Engineer: How does a helical binder grip a patch of greasy side chains bordered by both positive and negative charges? That is the problem posed by this site on an archaeal protein of the alkyl hydroperoxide reductase/thiol-specific antioxidant/Mal allergen family.

The target sequence is MAQISASLIGQRFPAIKGRSLAGDEVTFPDDLSGKVTLVVVAMERSAQPRVDSWISPFRDAFAGLDGYAWYEVPVIDRKIGFFLSGMIDAGMRAGIPPAVHGSVVTVYGNTRGIMNALGIADHSTASAFLLDQEGVVRLRGEGYGGEEAIREMVAAARRLAGE

The starting 90-residue minibinder is SELEKKLERDLKELLPLAGKIGKVLGKIEKLERKMEKKAEKGEEATPEEKEKLKKLRAKLQKLQTRANYYMNQITRTTLAIEDEEEAANQ

Co-folded model of the target and the binder:
Amino acid sequence: MAQISASLIGQRFPAIKGRSLAGDEVTFPDDLSGKVTLVVVAMERSAQPRVDSWISPFRDAFAGLDGYAWYEVPVIDRKIGFFLSGMIDAGMRAGIPPAVHGSVVTVYGNTRGIMNALGIADHSTASAFLLDQEGVVRLRGEGYGGEEAIREMVAAARRLAGE
Amino acid sequence: SELEKKLERDLKELLPLAGKIGKVLGKIEKLERKMEKKAEKGEEATPEEKEKLKKLRAKLQKLQTRANYYMNQITRTTLAIEDEEEAANQ
Repeated sequence: MAQISASLIGQRFPAIKGRSLAGDEVTFPDDLSGKVTLVVVAMERSAQPRVDSWISPFRDAFAGLDGYAWYEVPVIDRKIGFFLSGMIDAGMRAGIPPAVHGSVVTVYGNTRGIMNALGIADHSTASAFLLDQEGVVRLRGEGYGGEEAIREMVAAARRLAGE
Repeated sequence: SELEKKLERDLKELLPLAGKIGKVLGKIEKLERKMEKKAEKGEEATPEEKEKLKKLRAKLQKLQTRANYYMNQITRTTLAIEDEEEAANQ
């Protein structure tokens, strides 16, 4: 019944280190402590509409409220990053408003290894993870965030935050 | 292997695109700094500066779309190579 993705529910998000487009090093989940956080992971730029389908409504629901955070996490293969990480990060910064740079965390690494650690089977889609205040995965979704999936995600986040 | 040859070809396509993107980014940064310094003096950017920035951003987007295609291919080929290596080791 449960897909490979359900295997992380009830477990802490794996330790994954990246750098935000604002220049900060970010270590998931430890640096997220104390907040209910949505983390959306994608390995291909073509998945951006799927990423946006989760991030935008979550941000709309919780912007300005304490205790919530959200991150987009582009995962870029080390073979590409070995030569081009500076250009890739600079290109993303140029295409994204500076106010959003802190919420985009690039991770350069082994794509298969990260997919395995996160239970991601399809490198071409988006994988959404809702983390509680201790970094434990409480809900996840794959692909597009449809209306019902988004409603469930937002409702779960409110329950976790005590609202 | 055929997958390794494809990986090499895609990297060779990506490297010149990265170079072009870097040059366009440099021009954008230089123009944006000029416009920021003018704004600090209470001056508006000229129509010519606004049009130039618009054209540079359009060129950047077009180059990034092409670069993203090759980056996706490289990632997919890398995963396929790893799958073949795992199968050969069983």

Analyst: Every structure and outcome here is a computed prediction, with no assay behind it. The binder's first helix lies along target Lys79, Leu84 and Met87. Its second crosses target Ile80 and Ile88 and reaches Glu44, Arg45, Arg112 and His123. Each mutant is made from the best design so far, the template, and compared with it.

Engineer: Take Lys62Pro, in the binder's second helix. The lysine has no lasting contact with the target.

Analyst: Predicted binding is unchanged, and the template stays. Proline makes no contact either. It usually strains a helix, so this tolerance may say little about folding.

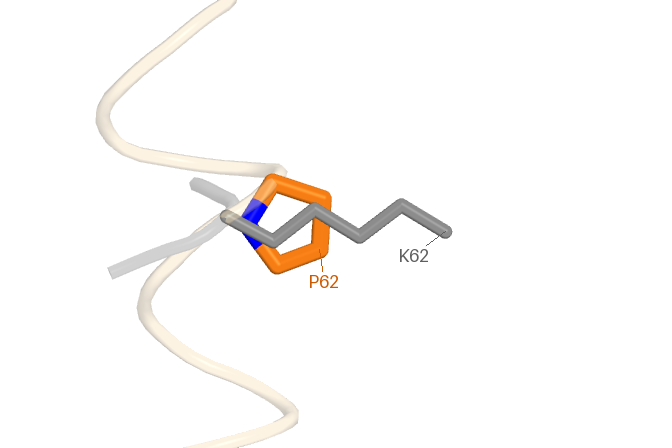
Lys62Pro, with no target residue close enough to draw; close-ups show the old side chain in gray, the new in orange and target residues in blue. Here and below, any dashes link polar atoms that lie close in one sampled model; some don't hold up in repeat predictions, and the text doesn't count them.

Engineer: What about Leu7Val with Met71Phe? Leu7 rests against target Lys79, and Met71 against Ile80 and Ile88.

Analyst: The calculation strongly disfavors the pair. The binder has no reliable placement, so new contacts cannot be read. A rigid ring may fit poorly where flexible methionine sits, but Val7 could also contribute.

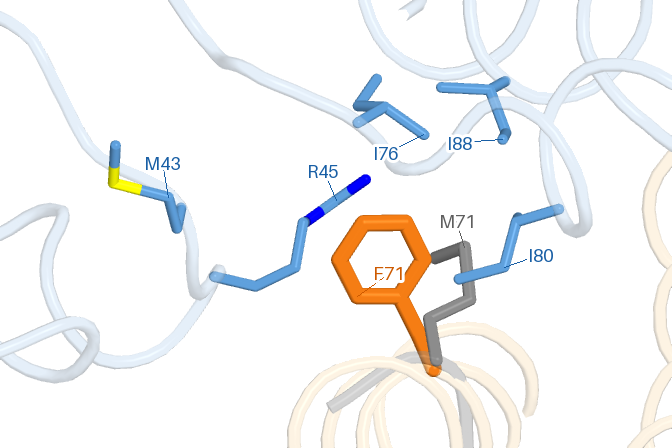
Met71Phe with target Met43, Arg45, Ile76, Ile80 and Ile88.

Engineer: And Arg76Tyr with Leu79Tyr? Arg76 forms a salt bridge with target Glu44 and touches His123. Binder Leu79 nestles among Thr111, Arg112, Met115 and His123.

Analyst: Predicted binding is reduced. Tyr76 keeps His123 but trades the salt bridge for a hydrogen bond. Tyr79 hydrogen-bonds to His123 and, through backbone, to Arg112, yet leaves Thr111 and Met115. Binder Leu7 also loses Lys79. The new bonds may not repay these losses.

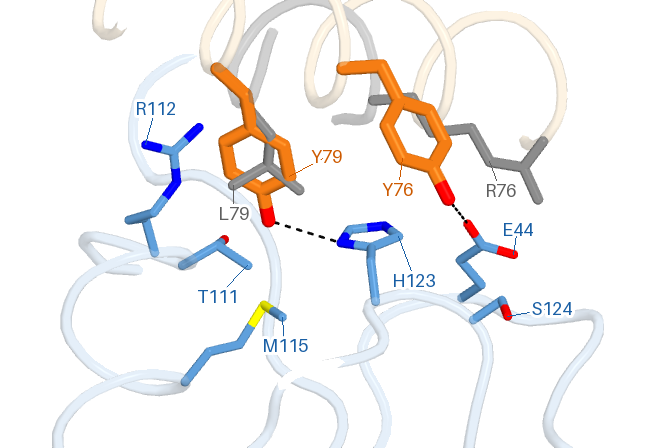
Arg76Tyr and Leu79Tyr with target Glu44, Thr111, Arg112, Met115, His123 and Ser124.

Engineer: Suppose Met71Phe and Leu79Tyr come together, replacing the methionine on target Ile80 and Ile88 and the leucine beside Met115.

Analyst: Predicted binding is sharply reduced, with no dependable bound arrangement. Both mutants carrying Phe71 behave this way, which casts suspicion on the ring, though it is never tested alone.

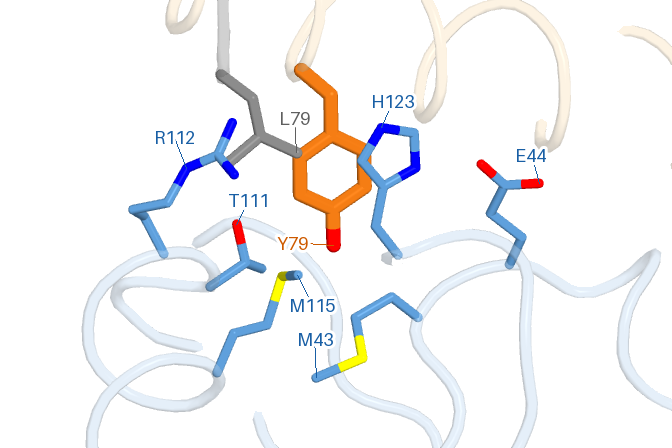
Leu79Tyr with target Met43, Glu44, Thr111, Arg112, Met115 and His123.

Engineer: Pro16Ala replaces a first-helix proline that makes no steady contact.

Analyst: The calculation is indifferent, so the template keeps proline. Ala16 also stays off the target. Binder Leu14 gains Ile80, while Ala18 loses Leu84 and Leu25 loses Gly91, suggesting a small shift with no net benefit.

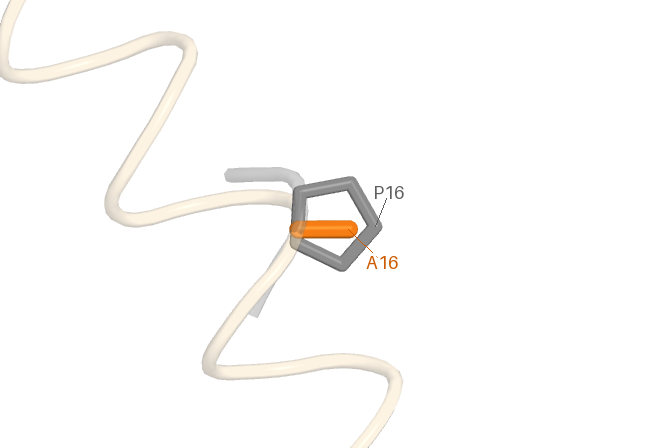
Pro16Ala, with no target residue within drawing range.

Engineer: How does Leu25Met fare? The leucine covers target Ala90 and Gly91.

Analyst: It is disfavored by the calculation. Methionine covers the same residues, while binder Ala18 loses Leu84. Branched leucine may suit this shallow surface better than a floppier chain, but the contacts explain little.

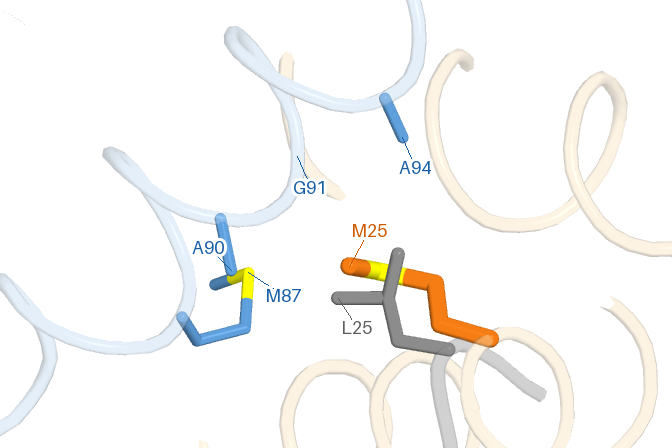
Leu25Met with target Met87, Ala90, Gly91 and Ala94.

Engineer: Consider Leu11Met with Glu13Lys, both in the first helix. Neither original residue holds a steady contact.

Analyst: Predicted binding is improved, and this mutant becomes the template. Met11 just grazes target Lys79, and Lys13 makes no lasting contact. That hardly explains the gain. Packing or charge within the binder may matter, and neither substitution can take the credit alone.

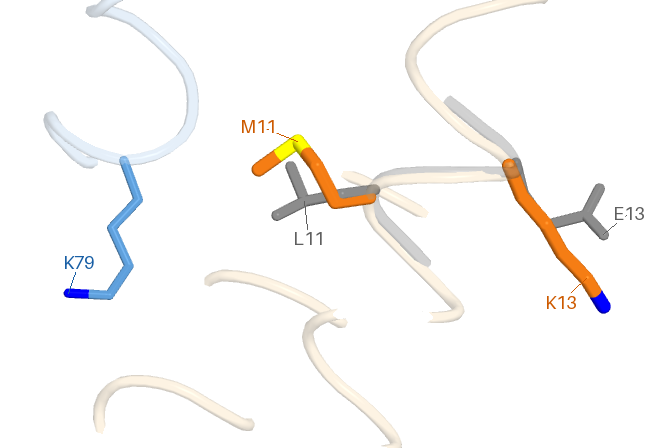
Leu11Met and Glu13Lys with target Lys79.

Engineer: On that template, what do Gly22Phe and Arg76Asn do? Gly22 skims target Met87, and Arg76 pairs with Glu44 and touches His123.

Analyst: They leave predicted binding unchanged and are not kept. Phe22 still only skims Met87, Asn76 hydrogen-bonds to His123, and binder Ala18 gains Met87. The Glu44 salt bridge is gone, so it appears dispensable, unless the other changes compensate.

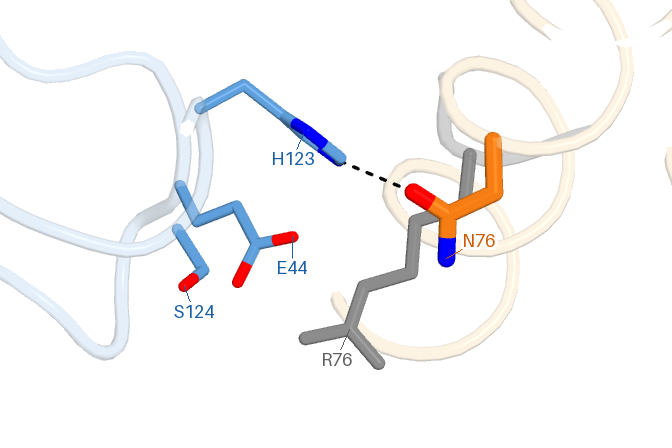
Arg76Asn with target Glu44, His123 and Ser124.

Engineer: Ala18Lys puts a long side chain where alanine meets target Leu84.

Analyst: The calculation disfavors it. Lysine lies against Leu84 and Met87 and hydrogen-bonds to the backbone of Phe83. Despite the added contact, holding a charge against this nonpolar patch probably costs too much lost hydration.

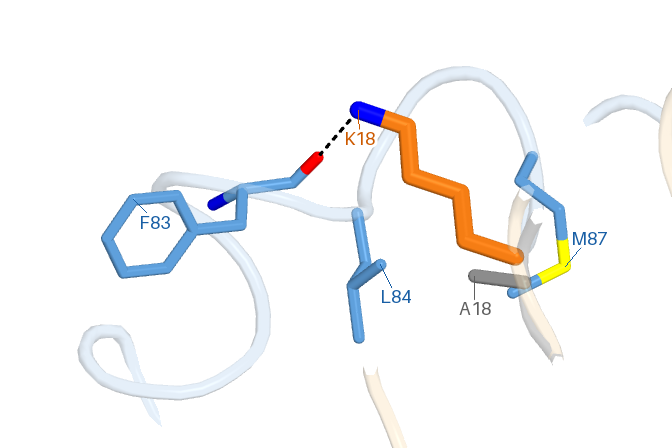
Ala18Lys with target Phe83, Leu84 and Met87.

Engineer: What of Leu60Ile with Thr78Ser? Leu60 brushes target Ala94, and Thr78 leans on Lys79.

Analyst: Here predicted binding is reduced. Ile60 has no steady contact, Ser78 only grazes Asp77 and Lys79, and binder Leu25 loses Gly91. Threonine's methyl may supply useful packing, although either substitution could be responsible.

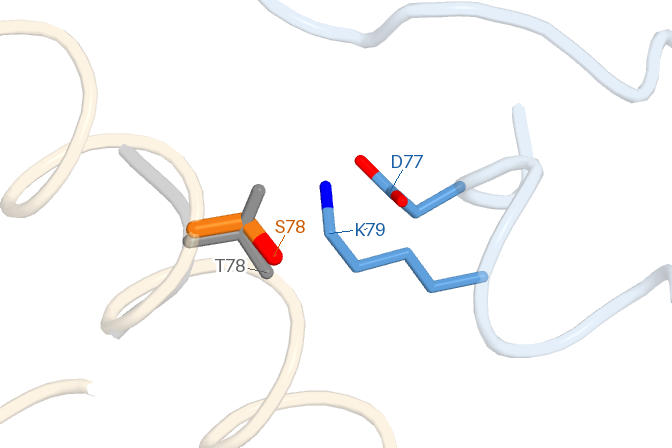
Thr78Ser with target Asp77 and Lys79.

Engineer: Take Ala18Arg with Gln64Phe. Ala18 touches target Leu84, and Gln64 hydrogen-bonds to the backbone of Gly91.

Analyst: This pair is disfavored by the calculation. Arg18 makes the same contacts as lysine, plausibly with the same penalty. Phe64 lies on Met87, Ile88 and Gly91 but gives up the hydrogen bond. Binder Glu82 gains a salt bridge to Arg112, while Leu25 loses Gly91 and Thr78 loses Lys79. The ring's own effect is unresolved.

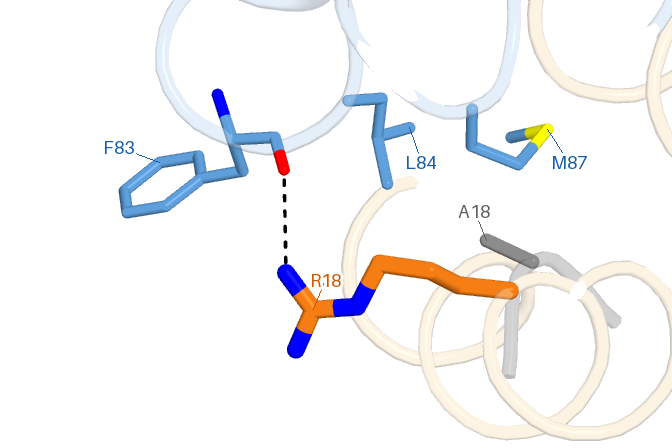
Ala18Arg with target Phe83, Leu84 and Met87.

Engineer: And Glu4Lys with Leu7Glu? Glu4 has no steady partner, and Leu7 rests on target Lys79.

Analyst: Predicted binding is unchanged, so the template stands. Lys4 stays free, while Glu7 keeps the packing against Lys79 and adds a salt bridge. An exposed ion pair competes with water, which may be why nothing is gained.

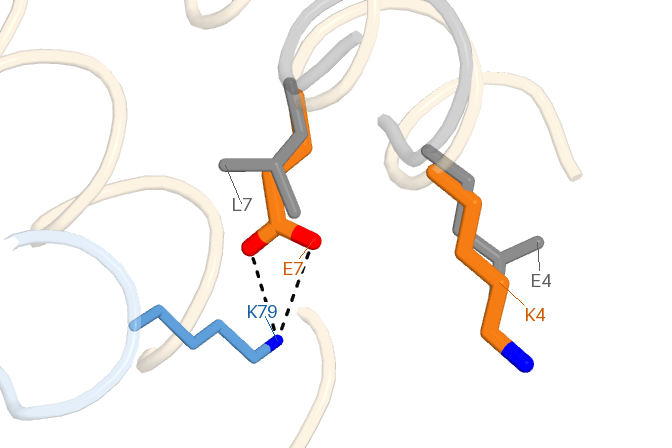
Glu4Lys and Leu7Glu with target Lys79.

Engineer: Leu7Gln with Leu79Glu replaces the leucine on target Lys79 and the one among Thr111, Arg112, Met115 and His123.

Analyst: The mutant's predicted binding is reduced. Gln7 still touches Lys79 and hydrogen-bonds to it. Glu79 hydrogen-bonds to Thr111 and touches Arg112, but abandons Met115 and His123. Binder Thr75 and Thr78 pick up Asp77, with Thr78 leaving Lys79. Since position 7 tolerates a polar residue in the previous mutant, losing Leu79 is the likelier cause.

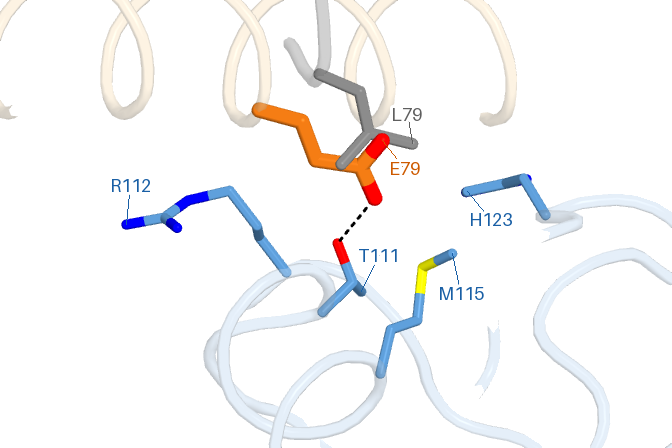
Leu79Glu with target Thr111, Arg112, Met115 and His123.

Engineer: What happens with Leu15Tyr, where the leucine only just reaches target Leu84?

Analyst: The calculation has no preference, and leucine stays. Tyrosine makes fuller contact with Leu84, so there seems to be room for a ring here, but no reward for it.

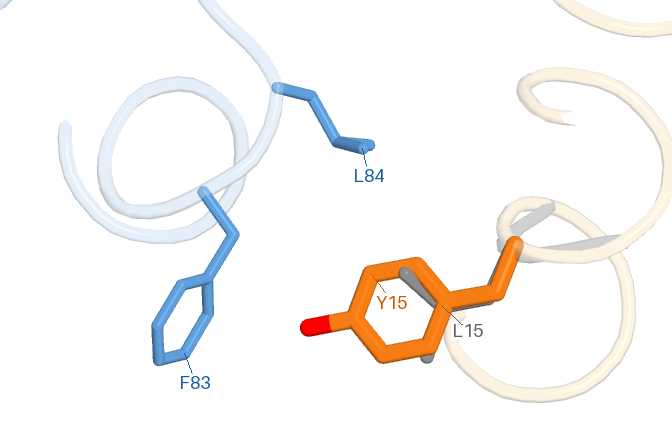
Leu15Tyr with target Phe83 and Leu84.

Engineer: Consider Ile74Thr with Glu82Gly. Ile74 sits against target Ile80, and Glu82 lightly touches Asn110 and Arg112.

Analyst: They are heavily disfavored by the calculation. Thr74 still meets Ile80, while Gly82 has no steady contact. Binder Leu7, Ala18 and Leu25 lose Lys79, Leu84 and Gly91 respectively, as Met11 gains Phe83, Ala18 gains Met87 and Thr78 gains Asp77. Threonine offers less nonpolar surface and glycine loosens helices, so either could unsettle the fit.

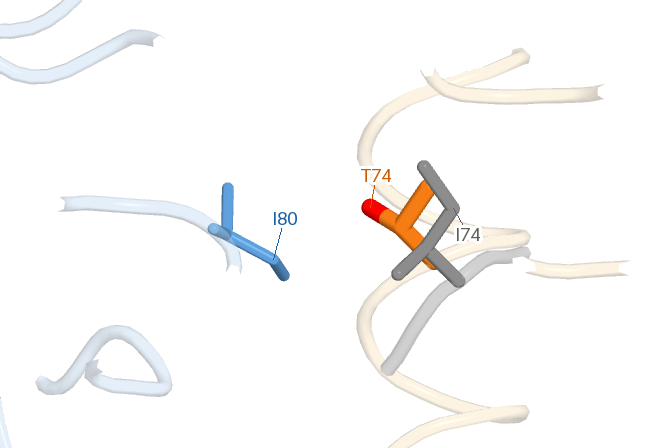
Ile74Thr with target Ile80.

Engineer: Asn68Asp adds a negative charge where asparagine lies against target Arg45.

Analyst: Predicted binding is unchanged, and the substitution is not kept. Aspartate lies against Arg45 too, without forming a salt bridge. A nearby opposite charge is apparently not enough.

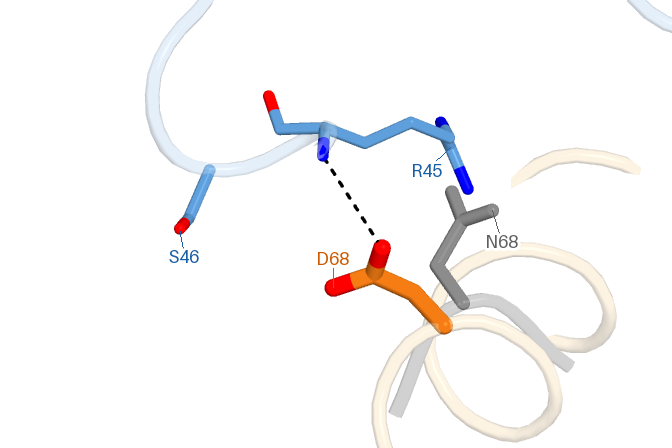
Asn68Asp with target Arg45 and Ser46.

Engineer: Asn72Asp makes the same exchange one turn along, where asparagine touches target Glu44.

Analyst: The calculation strongly favors it, and it becomes the template. Asp72 touches Glu44 and Arg45, and hydrogen-bonds to the backbone of Arg45 and Ser46 and to the Ser46 side chain. Those residues begin a target helix, where free backbone NH groups welcome a carboxylate. This capping probably outweighs the like charge of Glu44 close by. Binder Met71 gains Arg45 and Arg76 settles against Glu44, while Leu25 loses Gly91 and Thr75 loses Thr111.

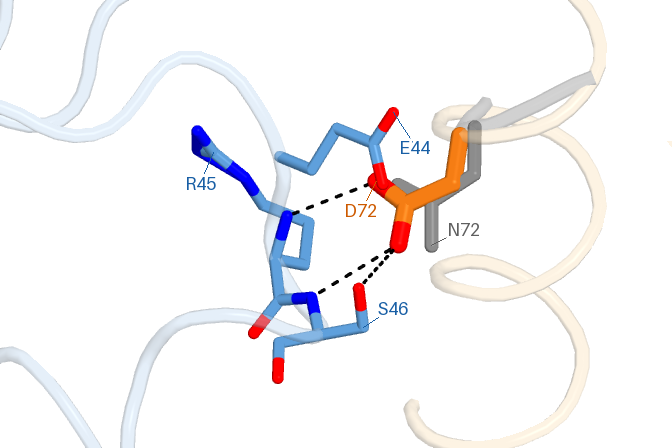
Asn72Asp with target Glu44, Arg45 and Ser46.

Engineer: What about Glu32Gln, at a first-helix position with no lasting target contact?

Analyst: Predicted binding is unchanged, and the template keeps glutamate. Glutamine makes no contact either, so this charge seems to matter little to the interface.

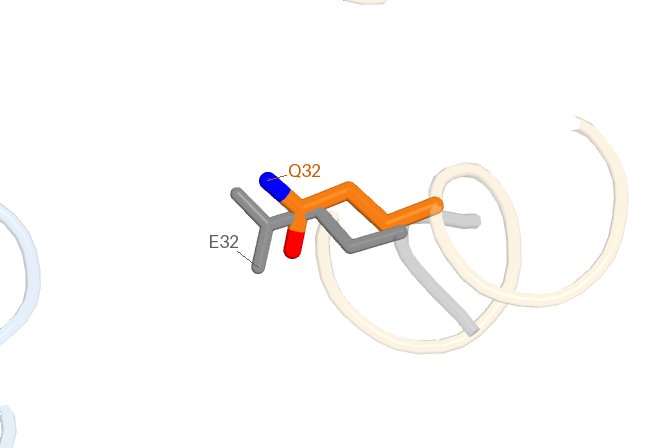
Glu32Gln, with no target residue near enough to show.

Engineer: Which design comes out best overall?

Analyst: The one carrying Leu11Met, Glu13Lys and Asn72Asp. Its predicted binding is greatly improved over the start, and its interface is modelled with confidence.

Its sequence is SELEKKLERDMKKLLPLAGKIGKVLGKIEKLERKMEKKAEKGEEATPEEKEKLKKLRAKLQKLQTRANYYMDQITRTTLAIEDEEEAANQ

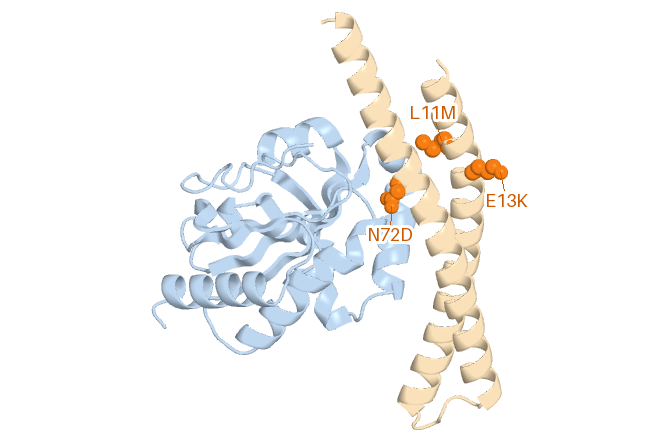
The whole final complex, with the target pale blue, the binder pale orange and the side chains that differ from the start as orange spheres.

Engineer: So what does this target want from a binder?

Analyst: Most clearly, the predictions favor aspartate at binder position 72, accepting hydrogen bonds from target Arg45 and Ser46. They also favor keeping aliphatic side chains on the nonpolar surface: Met71 and Ile74 on target Ile80, and Leu79 beside Met115 and His123, although that evidence comes from paired substitutions. Along the first helix, they favor small Ala18 against Leu84 and Met87, Leu25 against Ala90, and the Met11 and Lys13 pair, whose benefit remains unexplained.

Binder Leu14 and Ile21 add nonpolar contact, Asp83 pairs with target Arg112, and Gln64 bonds to the Gly91 backbone, but none is tested alone. Positions 7, 15, 68 and 76 appear more forgiving.

The predictions argue against long basic residues at 18 and methionine at 25. Less certainly, they argue against a ring at 71, tyrosine or glutamate at 79, and trimming Ile74, Thr78 or Glu82. They favor preserving the close nonpolar fit and placing charge where the target has hydrogen-bond donors positioned to meet it.